# Fitting a nanobody to a PUB domain-containing protein

A valine in a loop of the target, a PUB domain-containing protein from the CS clade, is where the starting nanobody's framework, CDR2 and CDR3 meet. Around it, the target presents proline-rich loops and charged helical residues.

Target sequence: MLCTMGYAGYVSAKYPPPKPSEAEAALMQVKSEAALEIIGKLLYNAAVAPKEEKYRRIKLTNPKIRETVVEATGGVDALRALGWVEDPEAPEDFLMVPPGLYFSMKEVRMVEAQKERLQKEARRNSSKNLAGMVTVQA

Starting nanobody: QVQLVESGGGLVQPGGSLRLSCAASGFTLSSYPMIWVRQAPGKGPEWIAYIHGDRIAVRDDSTKGRFTISRDNAKNTLYLQMTSLKPEDTALYYCARLKVTRNSKSYRGPGTQVTVSS

All structures and binding effects here are computed predictions, and none is an experimental finding. Residues are numbered sequentially along each chain, without an antibody numbering scheme.

## CDR3 beside target R80 and V85

Binder T101 only grazes target R80. In what direction, if any, would T101V move binding?

Downward, by prediction. The mutant has no reliable modelled placement on the target. Valine swaps a hydroxyl for a methyl, which may suit a polar setting poorly, but so faint a contact does not explain the loss.

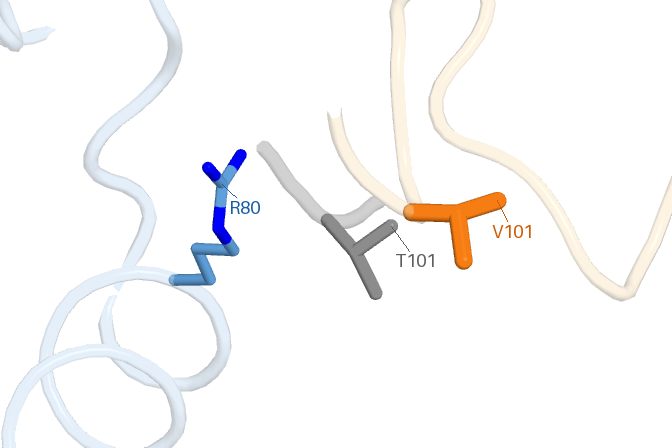
T101V beside target R80, with the old side chain in gray, the new one in orange and target residues in blue. In every panel, a dashed line is a polar contact in that particular model; a bond that most other predictions lack is treated as absent in the text.

Binder L98 rests against target V85. After L98I, how well does the nanobody bind?

Probably far less well than the start, and the model finds no dependable binding position. Isoleucine is just as hydrophobic but branches closer to the backbone, so bulk at that point may be hard to accommodate.

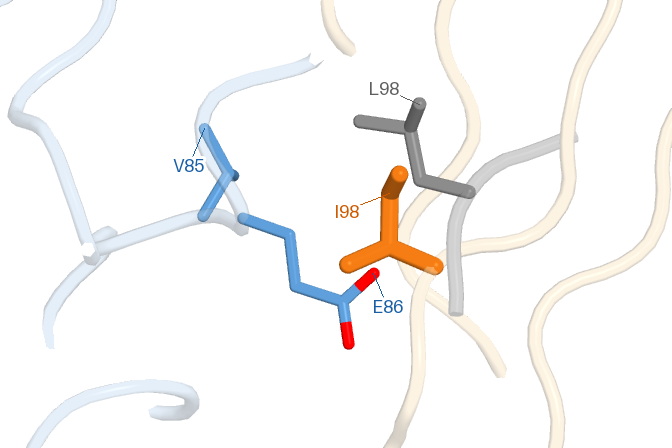
L98I with target V85 and E86.

## CDR2 and CDR3 across the site

Binder R55 hydrogen-bonds to the backbone of target L82, lies against L82 and L101, and forms a salt bridge with E107. Binder R59 contacts target P99, and binder T101 brushes target R80. Does combining R55W, R59I and T101Y hurt binding?

Yes, predicted binding falls sharply, leaving no trustworthy complex to inspect. Tryptophan cannot replace arginine's salt bridge, which is one possible cause, but any of the edits could contribute.

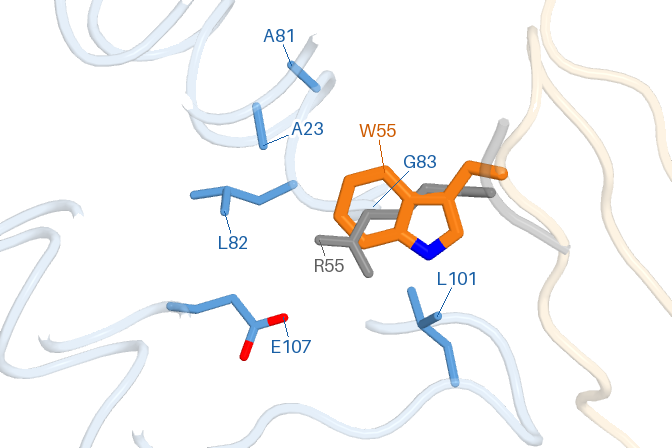
R55W among target residues including L82, L101 and E107.

Binder D54 has no steady partner, V58 skims target P99 and G100, and binder L98 meets target V85. Which way would D54R, V58Y and L98I together move binding?

Steeply downward in the model, with no clear bound arrangement. L98I is very damaging alone and may account for this, so the mutant says little about the other edits.

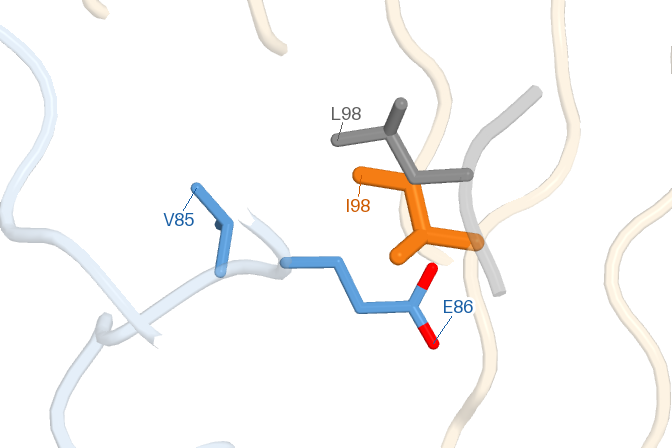
The L98I edit of this mutant, with target V85 and E86.

Binder Y50 lies against target V85 and P98, binder G53 just reaches target E22, and binder R59 leans on target P99. How well does the nanobody bind after Y50R, G53D and R59L?

Much less well, the prediction says, and its position is uncertain. Plausibly, arginine suits the nonpolar patch less than an aromatic ring does, or the new aspartate repels target E22. These effects cannot be separated.

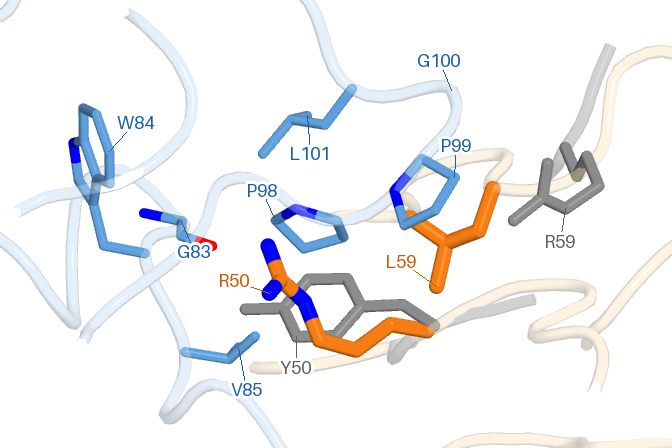
Y50R and R59L near target V85, P98 and P99.

Binder R55 engages target L82, L101 and E107, binder A57 sits against target G100 and L101, and binder V100 grazes target R80. Do R55K, A57L and V100T hurt binding?

Yes, the expected loss is large, and no convincing complex emerges. Lysine keeps the charge but offers different hydrogen-bond geometry, while leucine may crowd the space that alanine fills. Neither idea is tested alone.

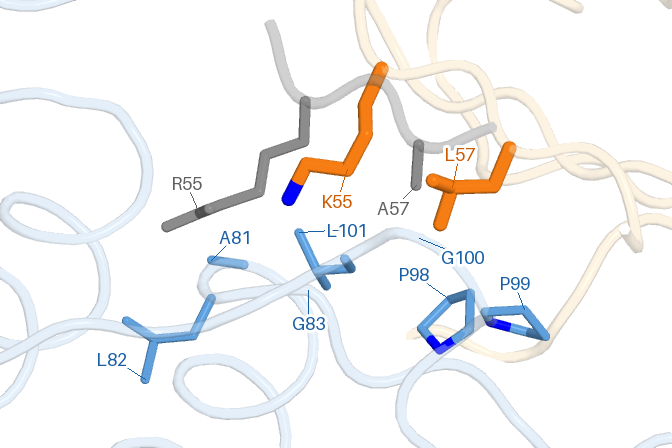
R55K and A57L near target L82, G100 and L101.

Binder D54 makes no lasting contact and S106 only brushes target E86, whereas binder R55 holds its hydrogen bond and salt bridge. Where would D54R, R55M and S106K take binding?

Far downward, as computed, again without a reliable placement. An arginine next door may be unable to stand in for R55, though the added positive charge could also matter. The start is still the running best.

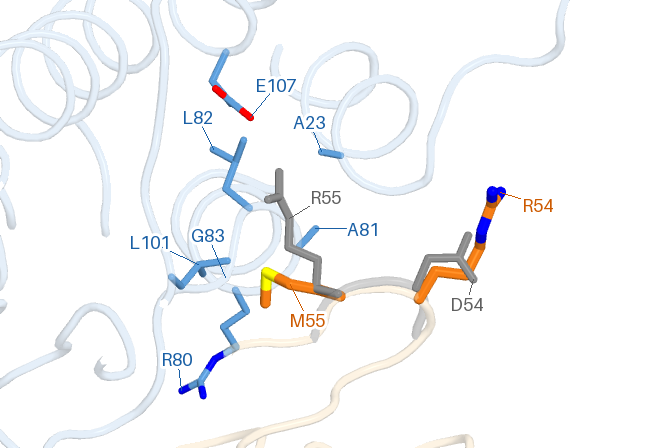
R55M and D54R with target residues including R80, L82 and E107.

## The charged patch at target E22, D77 and R80

Three binder residues make only glancing contact: H52 with target E22 and R80, R102 with target V70 and R80, and S106 with target E86. After H52K, R102D and S106P, how well does the nanobody bind?

Better than before, by prediction. This mutant becomes the running best, and all three edits carry forward. Binder K52 forms a salt bridge with target E22. Binder D102 forms another with target R80 and a backbone hydrogen bond to D77, although it also sits near that residue's like charge. Binder P106 still scarcely meets target E86.

Elsewhere, binder P45 gains contact with target E89, while binder L98 and K99 engage target E86, the latter through a backbone hydrogen bond. Binder R55 loses its salt bridge to target E107. Better charge matching is a likely reason for the gain, but no single edit can take the credit.

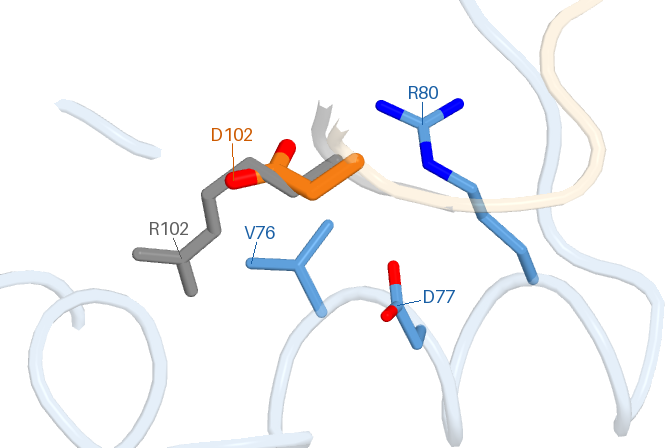
R102D with target V76, D77 and R80.

## The target loop from V85 to P88

Binder L98 now presses on both V85 and E86 of the target. Does L98G hurt binding?

No, it improves predicted binding greatly, and the edit joins the running best. Glycine itself hardly touches those residues, but binder I35 now reaches target P88, and binder W47 adds contacts with target E86 and D87. Removing the side chain seems to let the target loop settle against a broader surface, perhaps helped by glycine's flexibility. Crowding here would also fit the result for isoleucine.

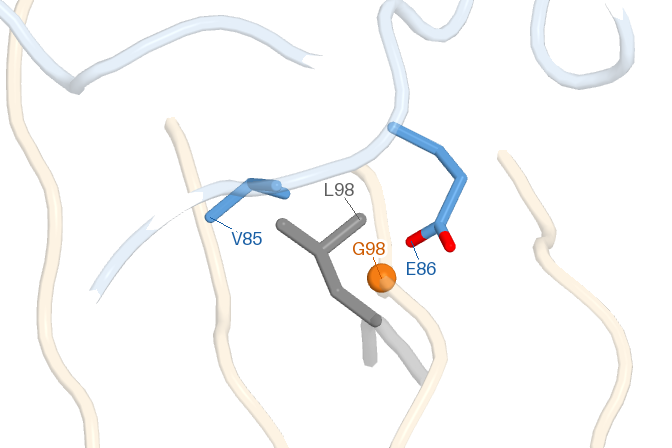
L98G with target V85 and E86.

Binder G98 makes only faint contact with target V85 and E86. In what direction would G98N move binding?

Sharply downward in the prediction. Asparagine does lie against target V85, but binder W47 loses target E86 and D87, and binder Y94 loses target P88. Like leucine, it appears to hold the loop away, gaining a local contact at the expense of the wider fit.

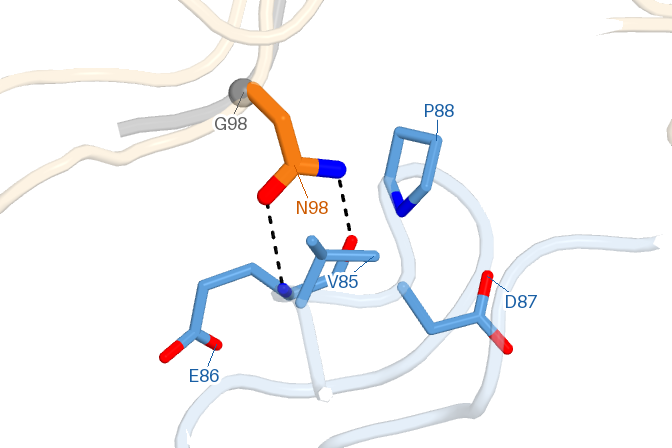
G98N beside target V85, E86, D87 and P88.

## CDR2 and CDR3 along the helices and prolines

In the running best, binder R59 and A96 rest on target P99 and P88 respectively, and binder V100 skims target D77 and R80. How well does the nanobody bind after R59V, A96I and V100Y?

Probably far less well, as the model cannot place it with confidence. Isoleucine might crowd target P88, valine might fall short of P99, or tyrosine might be too bulky. The cause is unresolved.

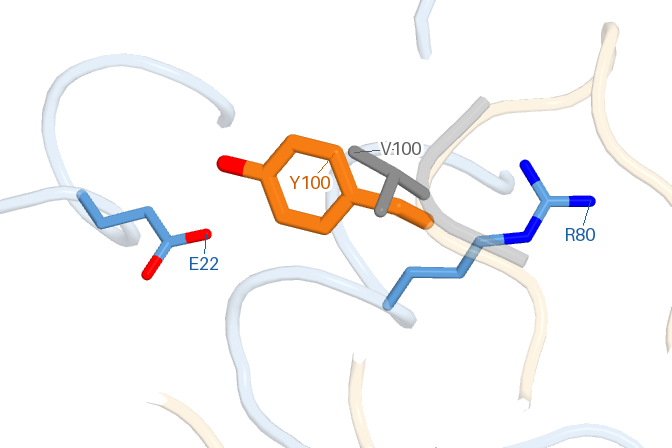
V100Y with target E22 and R80.

Binder R55 now hydrogen-bonds to the backbone of target A81 and L82. Binder V100 grazes target D77 and R80, while binder D102 has its backbone hydrogen bond to the former and its salt bridge to the latter. Do R55K, V100I and D102R hurt binding?

Yes, the modelled drop is large. K55 lies on target L101 without the hydrogen bonds, and binder Y50 loses its contact there. I100 remains marginal. R102 keeps the backbone bond but cannot pair with target R80. The lost polar interactions at 55 and 102 are likely causes, in unknown proportion.

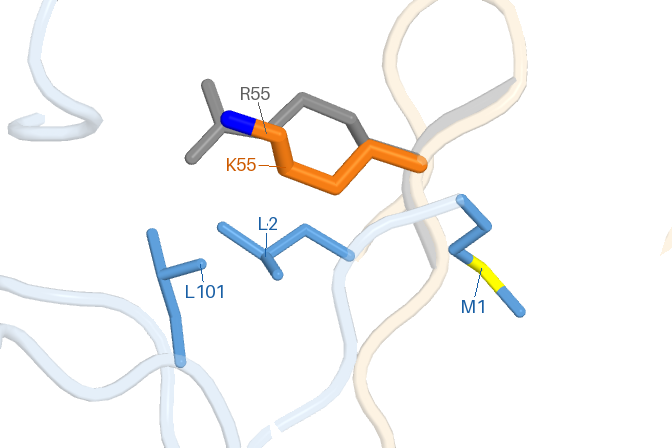
R55K with target M1, L2 and L101.

Binder A57 fits against target G100 and L101, binder D102 engages target D77 and R80, and binder P106 now rests on target P91. Which way would A57V, D102L and P106A move binding?

A long way down, by prediction, with no dependable complex. Leucine cannot make the salt bridge, valine adds bulk, and alanine gives up proline's rigidity. Any of these could matter.

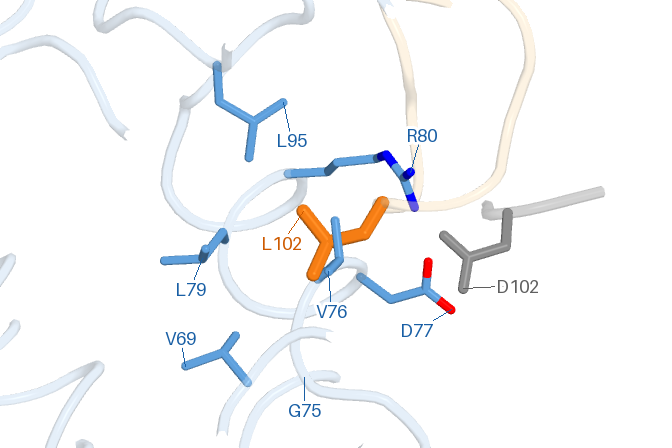
D102L among target residues including V76, D77 and R80.

Binder V100 lightly brushes target D77 and R80. After V100D alone, how well does the nanobody bind?

About as well as before, the model suggests, so the running best keeps valine. Aspartate touches the same pair just as lightly and forms no salt bridge. Merely placing an acid near target R80 seems insufficient, perhaps because D77 is also close.

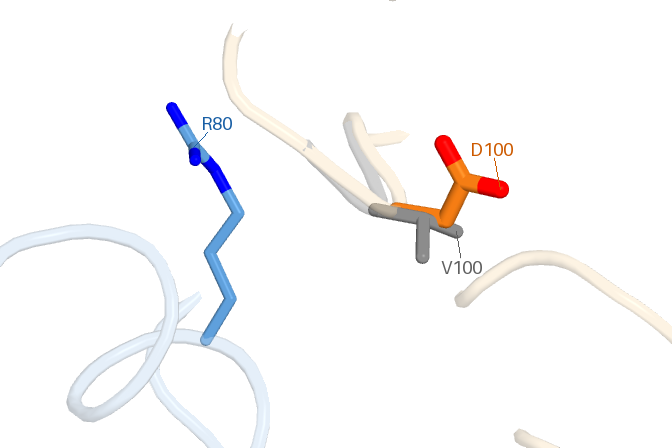
V100D beside target R80.

Binder R55 donates hydrogen bonds to the backbone of target A81 and L82. Does R55Y hurt binding?

Yes, expected binding drops heavily, and the bound position becomes uncertain. This edit isolates position 55. Arginine's long reach and several hydrogen-bond donors probably suit these backbone carbonyls, which agrees with the losses in mutants carrying tryptophan, lysine or methionine here.

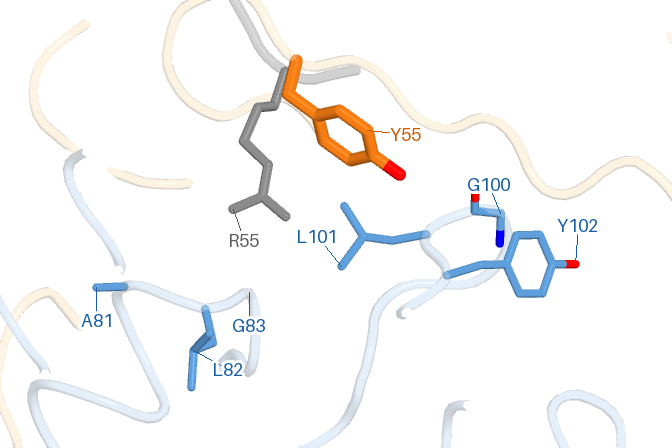
R55Y near target A81, L82 and L101.

Binder K52 forms a salt bridge with target E22. In what direction, if any, would K52Y move binding?

Strongly downward, as computed. Tyrosine lies against target E22 and A81 but supplies no opposite charge. Binder I35 and Y94 also lose target P88, and binder W47 loses target D87. The salt bridge may help seat the whole nanobody, or the ring may push it out of position.

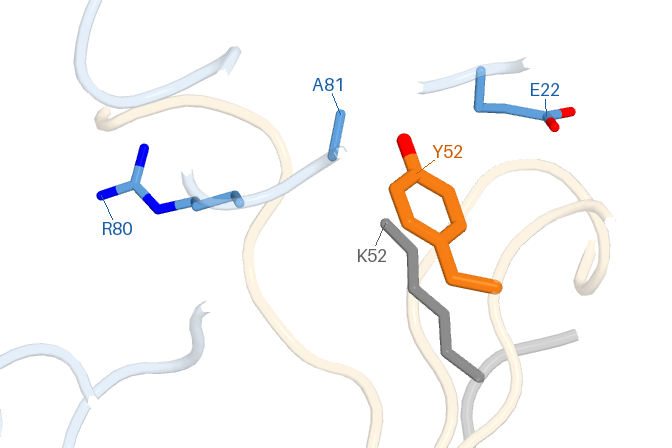
K52Y with target E22, R80 and A81.

## The whole interface

The best design overall carries H52K, L98G, R102D and S106P. It is predicted to bind far better than the start, with a confidently modelled interface.

Final sequence: QVQLVESGGGLVQPGGSLRLSCAASGFTLSSYPMIWVRQAPGKGPEWIAYIKGDRIAVRDDSTKGRFTISRDNAKNTLYLQMTSLKPEDTALYYCARGKVTDNSKPYRGPGTQVTVSS

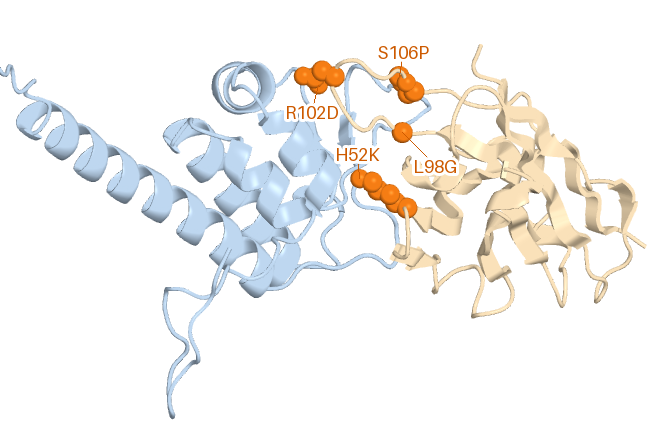
The whole final complex, with the target in pale blue, the binder in pale orange and the side chains that differ from the start as orange spheres.

What does this target want from a binder?

The predictions favor a broad aromatic and nonpolar surface against its proline-rich loops. Binder W47 and Y50 cover target V85 and P98, while binder I35, Y94 and A96 meet target P88. Glycine at binder position 98 appears to make room for that fit.

Around this core, they favor well-placed polar groups on the binder: arginine at 55 for the backbone of target A81 and L82, and lysine at 52 for target E22. Aspartate at 102 facing target R80, proline at 106 and a small residue at 57 also look suitable, though each is changed only alongside other edits. Position 100 accepts valine or aspartate.

The predictions argue against filling position 98 with leucine, isoleucine or asparagine, trading the charged side chains at 52 or 55 for tyrosine, and replacing binder T101 with valine.